Engineer: The target is a LysR family transcriptional regulator from Nocardia huaxiensis, possibly just one domain of it. The binder is a 91-residue minibinder.

Target sequence: MLDHLHEIEAFLTLAEELHFRRTSERLCLAQGRVSQTIRKLERRIGVPLFERSSRQAALTPTGRQLHADLAPAYQAVQQAIECPGRASPTSRSTTRHPSNTD

Starting binder sequence: MSEMEELRELLLEILRRLKEAFPSDIEAAFIRFYEKRLRQIPDGDGDYRSMKRVARSALEFHEPVIERLIKEDPEAAALVRKLRRILEKSN

In silico complex, binder last:
């Protein structure tokens, strides 16, 4: 298990909300903690993922690329790590594989 | 082939081998992220320092799996040694 999971969660949540306050509320963290966590991820990767001068959170082009690649992978992990208070789907999903290649 | 294109191809090959050897969804997502960044850096201009910076970032981020890869794959070990020599050059 990577010790980066909280950084990944913060990134993906902020990328969806594009709003620091709503992100803090969803993660149950102080707003400064969200910003600190994002900065740690950006430093580890070596590039900014959000615009520095925006009054609102805005993804850089690099941030959009990471979101597109990382969101599906994290969703699979998140199913194994359920958060309290979230409505869970039933044990049998109606999800079916679509038709093959098209 | 330019020094920059050689560096790009070298890192892409290392990343490809990592992705094949360690099929973690999260790890694979970061590998794809680095692959896309590498392909988007223009070839042949003053962006060689940017390419080296991306390469250093990728090596540091994936260090545990790279160390495992080079123990199991002698060709990958040679590629990683060559990349490290390139990155040790000034600028």
């Amino acid at each position: 298990m990577l010790d980066h999971l909280h950084e990944i969660e913060a990134f993906l949540t902020l990328a969806e909300e594009l709003h620091f306050r709503r992100t803090s509320e969803r993660l149950c963290l102080a707003q400064g903690r969200v910003s600190q966590t994002i900065r740690k991820l950006e430093r580890r990767i070596g590039v900014p993922l959000f615009e520095r001068s925006s009054r609102q959170a805005a993804l850089t082009p690099t941030g959009r690329q990471l979101h597109a690649d990382l969101a599906p992978a994290y969703q699979a992990v998140q199913q194994a790590i359920e958060c309290p208070g979230r409505a869970s789907p039933t044990s049998r999903s109606t999800t079916r594989h679509p038709s093959n290649t098209d | 082939m330019s020094e920059m294109e050689e560096l790009r191809e070298l890192l892409l090959e290392i990343l490809r081998r990592l992705k094949e050897a360690f099929p973690s969804d999260i790890e694979a997502a970061f590998i794809r992220f680095y692959e896309k960044r590498l392909r988007q850096i223009p070839d042949g201009d003053g962006d060689y320092r940017s390419m080296k910076r991306v390469a250093r970032s990728a090596l540091e981020f994936h260090e545990p799996v790279i160390e495992r890869l080079i123990k199991e794959d002698p060709e990958a070990a040679a590629l990683v040694r060559k990349l490290r020599r390139i990155l040790e050059k000034s600028n």

What does the site look like?

Analyst: It is a largely hydrophobic, helical surface that includes target Ile8, Ile45, Leu66, Leu70, Ala73 and Tyr74, alongside the charged Arg44 and Asp69. Binder helix 2 lays Ile26, Ala29, Phe30 and Phe33 on it, while its Arg32 and Lys36 form salt bridges with target Asp69. From helix 3, binder Phe61 meets target His4 and Arg44.

Every structure and binding outcome here is computed, not measured. Each variant is built on the best design so far, called the reference, and compared with it.

Engineer: What happens with Tyr34 to Arg and Ser57 to Val in the binder?

Analyst: Computed binding stays about level, so neither is kept. Position 34, on helix 2, only grazes target Arg44 and Ile45 with either side chain. On helix 3, Val57 rests against target Ile45, which serine hardly reached, but binder Arg32 loses its salt bridge.

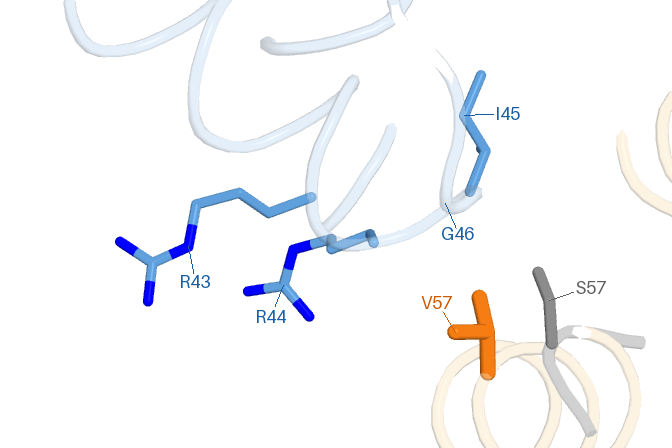
Ser57 to Val near target Arg44 and Ile45, with the old side chain gray, the new one orange and target residues blue. In every panel, a dashed line is a polar contact in that particular model; only those that persist from model to model count as bonds in the text.

Engineer: And Val65 to Leu?

Analyst: The modelled interaction is essentially unchanged, and the reference stands. Leucine reaches from helix 3 to target Met1, where valine had no stable partner. Chain ends are often mobile, so that contact may be worth little.

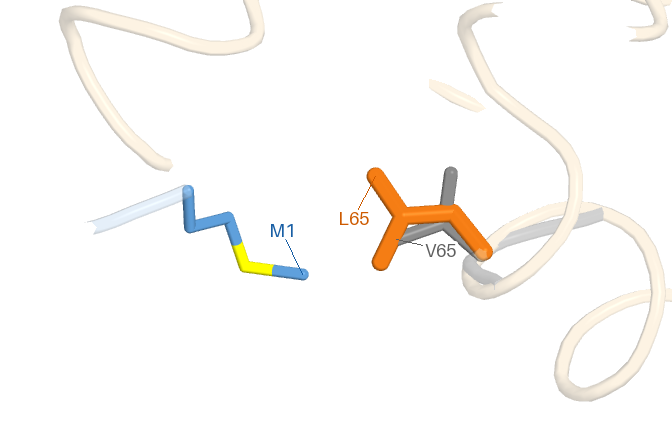
Val65 to Leu beside target Met1, with the old binder laid onto the new pose.

Engineer: What about Ile26 to His with Tyr34 to Ile?

Analyst: That is expected to reduce affinity sharply, and the pair is dropped. The binder can no longer be placed reliably. Its Ile26 had covered target Ala73, Tyr74 and Val77, while binder Tyr34 was peripheral. Polar histidine plausibly suits that greasy patch poorly, though the two effects aren't separated.

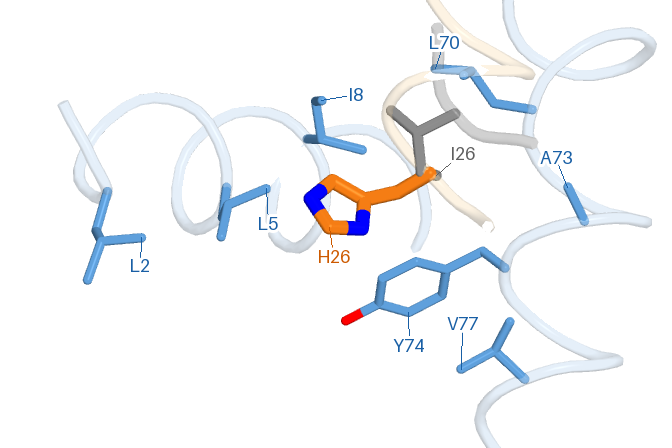
Ile26 to His among target Leu70, Ala73, Tyr74 and Val77.

Engineer: How does Arg53 to Thr fare?

Analyst: Predicted affinity hardly moves, and arginine stays. Neither side chain makes a lasting target contact from this helix 3 position.

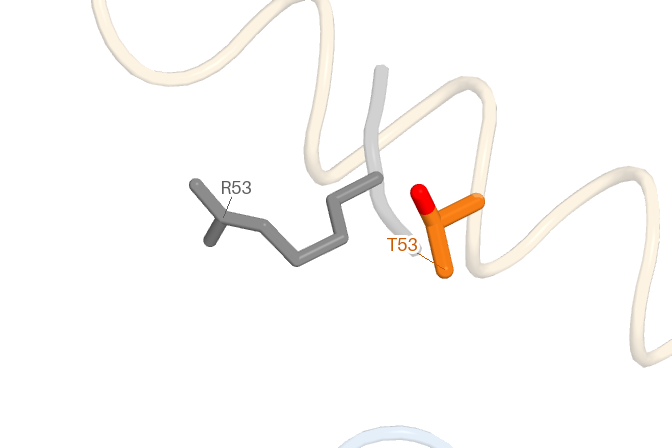
Arg53 to Thr, with no target residue near enough to draw.

Engineer: And Phe30 to Met?

Analyst: Computed binding goes up, making this the new reference. Methionine keeps the ring's contacts with target Leu66 and Leu70 but gives up target Ile8, which binder Phe61 now takes over. Binder Glu60 gains a salt bridge to target Arg44, while binder Arg32 loses its own. A slimmer, flexible side chain may let helix 3 settle more comfortably.

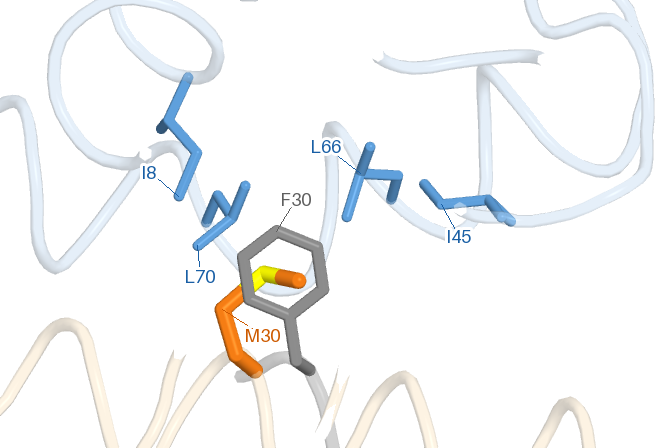
Phe30 to Met with target Ile8, Ile45, Leu66 and Leu70.

Engineer: What of Ala29 to Met, Met30 to Phe and Arg32 to Glu together?

Analyst: The modelled interaction gets far weaker, with no dependable binding arrangement, so the reference holds. Binder Ala29 sat against target Leu70, where methionine may not fit, and Glu32 would put a negative charge near target Asp69. The variant also undoes the favorable substitution at 30.

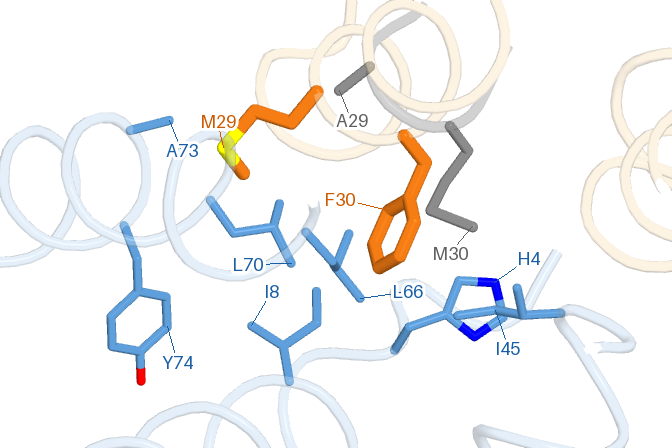
Met30 to Phe and Ala29 to Met near target Leu66, Leu70 and Ala73.

Engineer: What does Lys36 to Arg do?

Analyst: It leaves computed binding about where it was and isn't adopted. From helix 2, either cation lies against target Gln65 and pairs with target Asp69. An added contact between binder Ile26 and target Leu70 makes no evident difference.

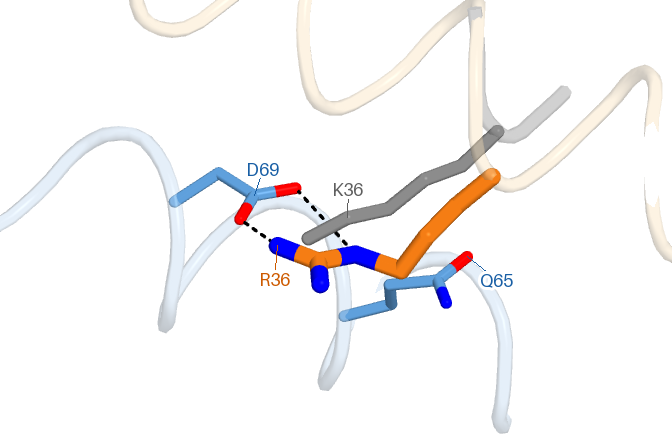
Lys36 to Arg beside target Gln65 and Asp69.

Engineer: Take Ile26 to Val, Met30 to Ile, Arg37 to His and Val54 to Leu.

Analyst: Computed binding drops steeply, and all are discarded. The pose is too uncertain to read new contacts. In the reference, binder Ile26 and Met30 cover the hydrophobic patch, Arg37 hydrogen-bonds to the backbone of target Ile45, and binder Val54 is marginal. Several contacts may therefore be disturbed at once.

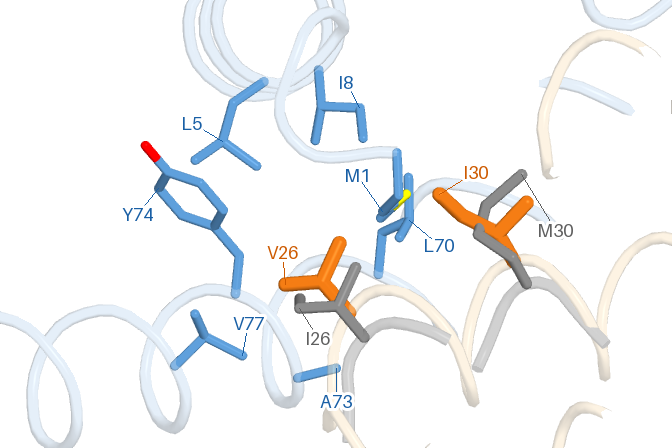
Ile26 to Val and Met30 to Ile near target Ile8, Leu70, Ala73 and Tyr74.

Engineer: And Met30 to Leu with Pro64 to Ser?

Analyst: Expected affinity is much the same, so the reference remains. Leu30 holds target Leu70 but not Leu66, and Ser64, on binder helix 3, only brushes the target Met1 that proline leaned on. Binder Arg37 also leaves target Val47. Leucine seems a workable hydrophobic stand-in for methionine.

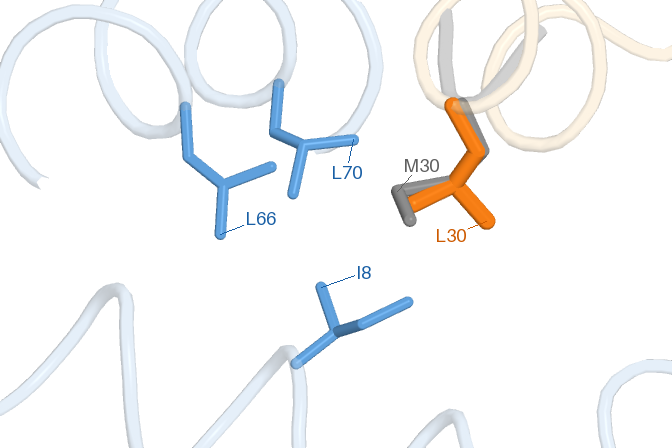
Met30 to Leu with target Ile8, Leu66 and Leu70.

Engineer: What do Ala29 to Trp and Met30 to Gln do?

Analyst: They are expected to reduce affinity greatly and are dropped. No trustworthy pose emerges. Tryptophan probably crowds target Leu70, where the small alanine fits, while glutamine would replace methionine's hydrophobic contact with target Leu66 and Leu70 with a polar amide.

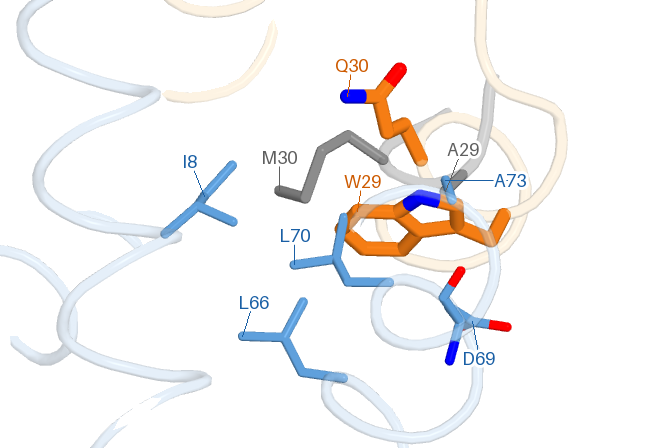
Ala29 to Trp and Met30 to Gln near target Leu66, Asp69 and Leu70, with the variant laid onto the earlier design's pose.

Engineer: What about Phe61 to Met, Pro64 to Ser and Val65 to Leu?

Analyst: The modelled interaction gets stronger, and all three enter the reference. Met61 keeps target His4 and Ile8, adds target Leu2 and Arg44, and makes a backbone-to-backbone hydrogen bond with target Asp3. Binder Ser64 also hydrogen-bonds to that aspartate, while Leu65 has no persistent contact. Binder Ile26 now reaches target Leu2, and binder Glu27 bonds to the backbone of target Met1 and Leu2.

Engaging the target's N-terminal segment probably explains the gain. Ser64 and Leu65 each appeared in neutral variants, which points to Met61 or to the combination.

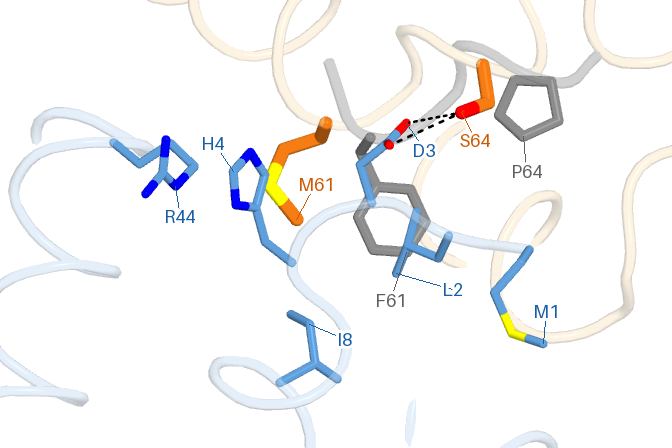
Phe61 to Met and Pro64 to Ser with target Leu2, Asp3, His4, Ile8 and Arg44.

Engineer: How about Tyr34 to Phe and Arg68 to Glu?

Analyst: Computed binding goes down, and neither is kept. Tyr34 only skimmed target Ile45, and Phe34 and both residues at 68 lack stable contacts, so the cause is unclear. Elsewhere, binder Ile26 and Met30 let go of target Leu2, and binder Met61 loses its backbone bond, although Ile26 gains target Val77.

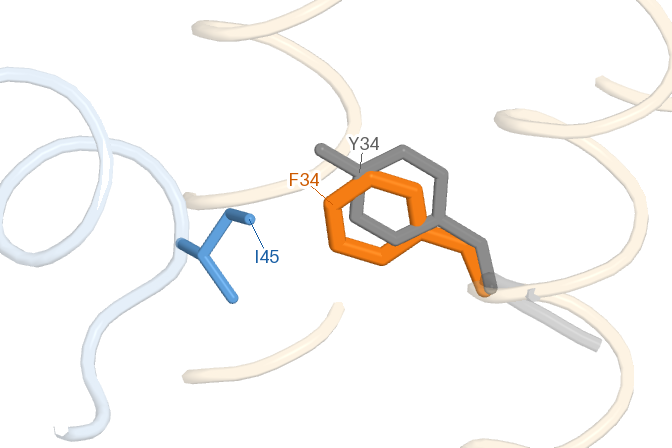
Tyr34 to Phe near target Ile45.

Engineer: And Lys36 to Leu, Glu63 to Met and Ser64 to Glu?

Analyst: The modelled interaction becomes much weaker, so the reference stays. Leucine cannot keep the salt bridge to target Asp69. Binder positions 63 and 64 lose their hydrogen bonds to target Asp3, and binder Glu27 releases the target's N-terminus. Losing polar anchors on both helices is the likely cause.

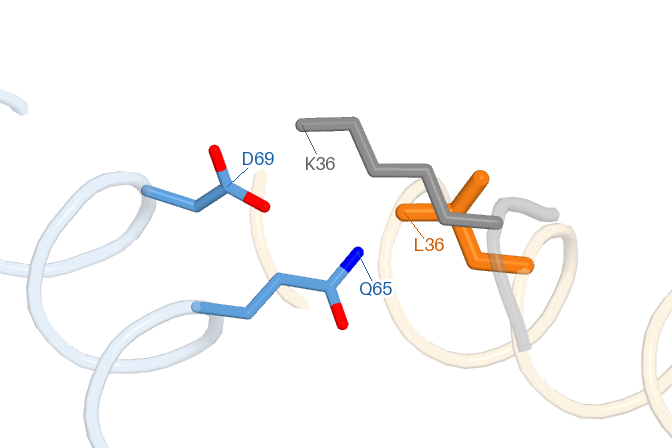
Lys36 to Leu beside target Gln65 and Asp69.

Engineer: What happens with Tyr34 to Leu and Ser57 to Lys?

Analyst: Predicted affinity falls a long way, and the pair is set aside. The binder finds no convincing placement. Its Ser57 had hydrogen-bonded to the backbone of target Arg44, and a long, positive lysine could crowd that spot and repel the arginine. Leu34 may contribute too.

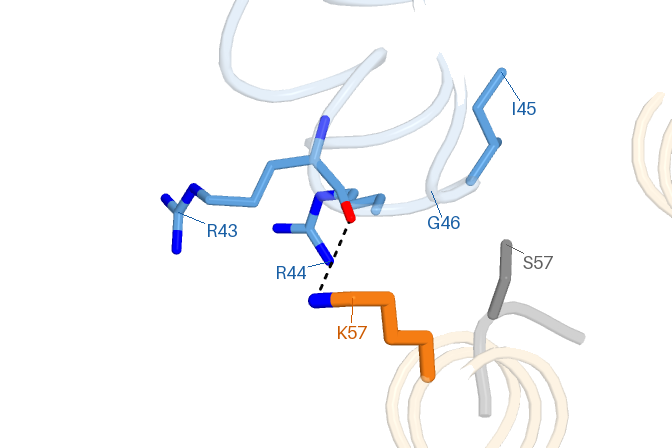
Ser57 to Lys near target Arg43, Arg44 and Ile45.

Engineer: Consider Asp25 to Glu, Met30 to Phe, Tyr34 to His and Arg37 to Ile.

Analyst: Computed binding goes down heavily, and none is retained. Glu25 stays peripheral, but Phe30 adds target Ile8 and Ile45, binder His34 takes over Arg37's bond to the target Ile45 backbone, and Ile37 meets target Val47 and Thr62. Meanwhile, binder positions 26 and 30 lose target Leu2, and binder Glu27 loses its hydrogen bonds to the target's N-terminus. The new packing apparently cannot compensate.

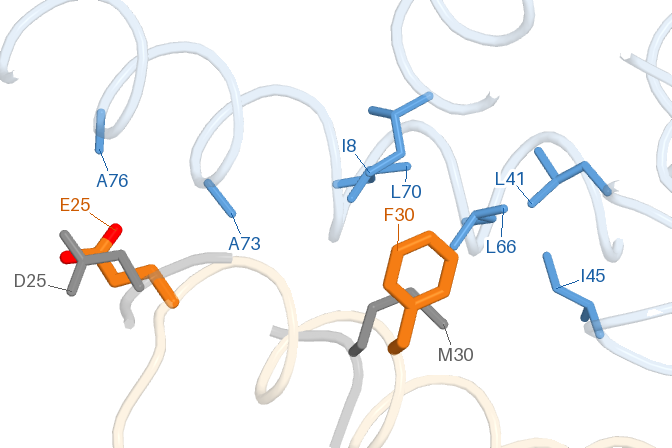
Met30 to Phe and Asp25 to Glu with target Ile8, Ile45, Leu70 and Ala73.

Engineer: And Ala29 to Val, Met30 to Pro, Arg37 to Phe and Met61 to Ile?

Analyst: This set is expected to reduce affinity severely and is rejected. There is no reliable pose. Proline likely distorts helix 2 where it meets target Leu66 and Leu70, phenylalanine cannot replace arginine's side-chain hydrogen bonding, and branched isoleucine may lack methionine's reach.

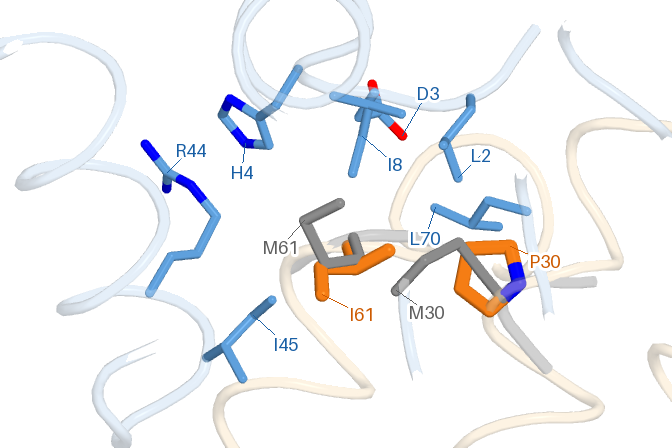
Met61 to Ile and Met30 to Pro near target Leu2, His4, Ile8 and Leu70, with the variant laid onto the earlier design's pose.

Engineer: What do Arg37 to Gln and Glu60 to Asp give?

Analyst: Computed binding rises, and both join the reference. Asp60 keeps the salt bridge to target Arg44 with a shorter side chain. Gln37 gives up the bond to target Ile45 and only skirts target Thr62 and Gln65, and binder Met61 loses its backbone bond to target Asp3. These contacts don't explain the gain.

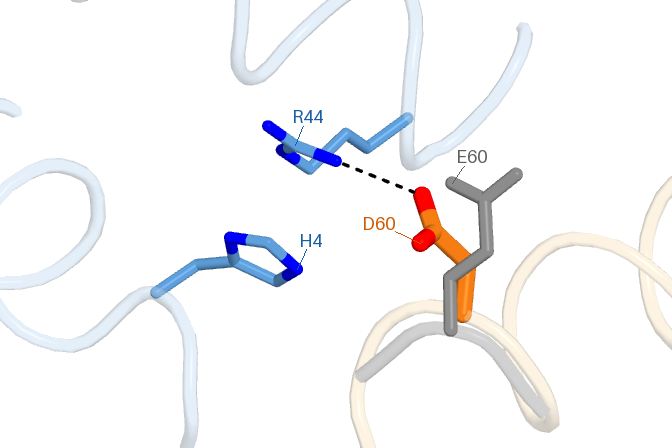
Glu60 to Asp with target His4 and Arg44.

Engineer: How about Ile26 to Leu, Met30 to Leu, Lys36 to Arg and Ala76 to Leu?

Analyst: Together they are expected to enhance affinity, and the variant becomes the reference. Leu26 trades target Leu5 for Leu70 while keeping target Leu2, Ala73 and Tyr74. Binder Leu30 retains only target Leu70. Arg36 preserves the salt bridge and adds target Gln65, while Leu76, on binder helix 4, has no regular target partner. Binder Asp60 gains packing against target Arg44, though some N-terminal contacts slip. A better fit around target Leu70 is plausible, but no single substitution can be credited.

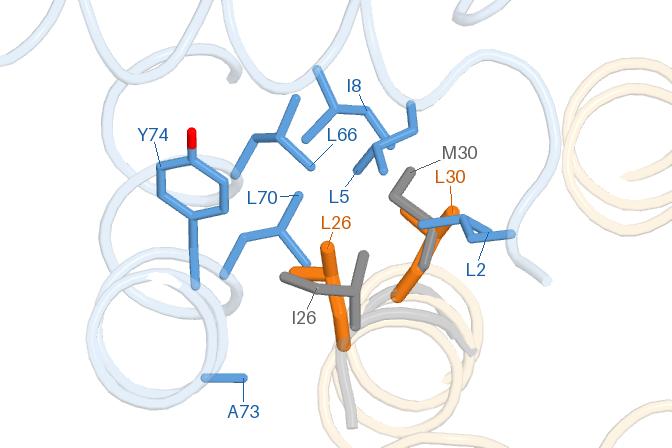
Ile26 to Leu and Met30 to Leu among target Leu2, Leu70, Ala73 and Tyr74.

Engineer: And Ala29 to Thr, Tyr34 to Leu, Ser57 to Ala and Glu63 to Phe?

Analyst: The modelled interaction gets far weaker, leaving the reference in place. Thr29 touches target Asp69 as well as Leu70, and binder Leu34 makes no firm contact. Ala57 still meets target Ile45 but loses the hydrogen bond to target Arg44, and Phe63 loses the one to target Asp3. Binder Phe33 and Met61 also shed packing, so the damage is probably shared.

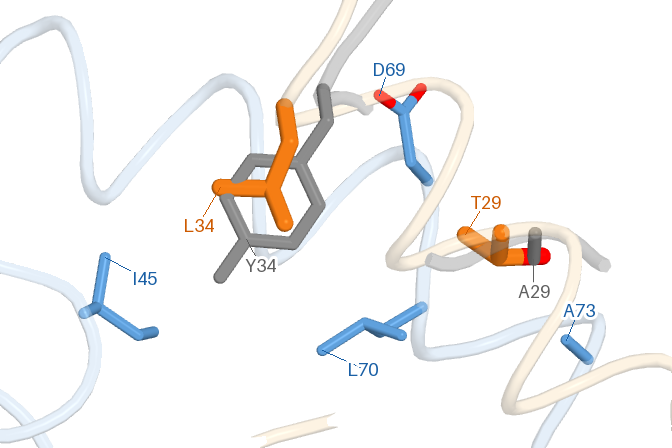
Ala29 to Thr and Tyr34 to Leu near target Ile45, Asp69 and Leu70.

Engineer: Which design comes out best overall?

Analyst: It is the current reference, with Leu26, Leu30, Arg36, Gln37, Asp60, Met61, Ser64, Leu65 and Leu76. Its computed binding is far stronger than the starting design's, and its interface is predicted with confidence.

Final sequence: MSEMEELRELLLEILRRLKEAFPSDLEAALIRFYERQLRQIPDGDGDYRSMKRVARSALDMHESLIERLIKEDPELAALVRKLRRILEKSN

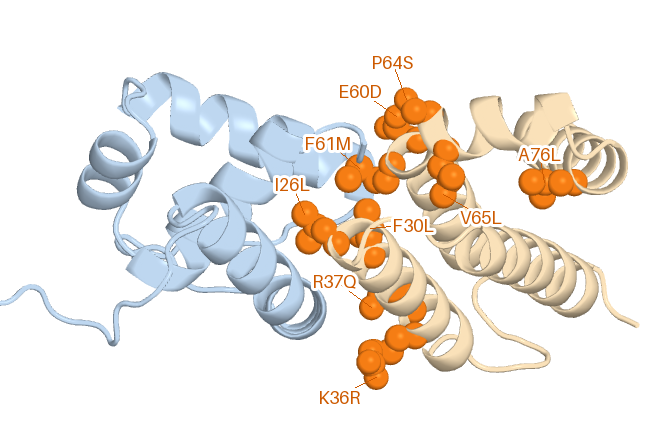
The final complex, with the target pale blue, the binder pale orange and side chains that differ from the start as orange spheres.

Engineer: So what does this target want from a binder?

Analyst: On binder helix 2, the predictions favor aliphatic packing around target Leu70: leucine or isoleucine at 26, a small alanine at 29, and leucine or methionine at 30. Binder Phe33, never varied, covers target Leu66 and its neighbors, and a cation at binder position 36 pairs with target Asp69.

On helix 3, they favor a small residue at 57, an acid at 60 for target Arg44, and binder Met61 against target His4, Ile8 and Leu41. Binder Glu63 and Ser64 hold target Asp3 through hydrogen bonds.

They disfavor phenylalanine at 30. With less certainty, because the substitutions came in groups, they also argue against histidine at 26, anything larger than alanine at 29, isoleucine, glutamine or proline at 30, lysine at 57, and giving up the polar contacts to target Asp3 and Asp69.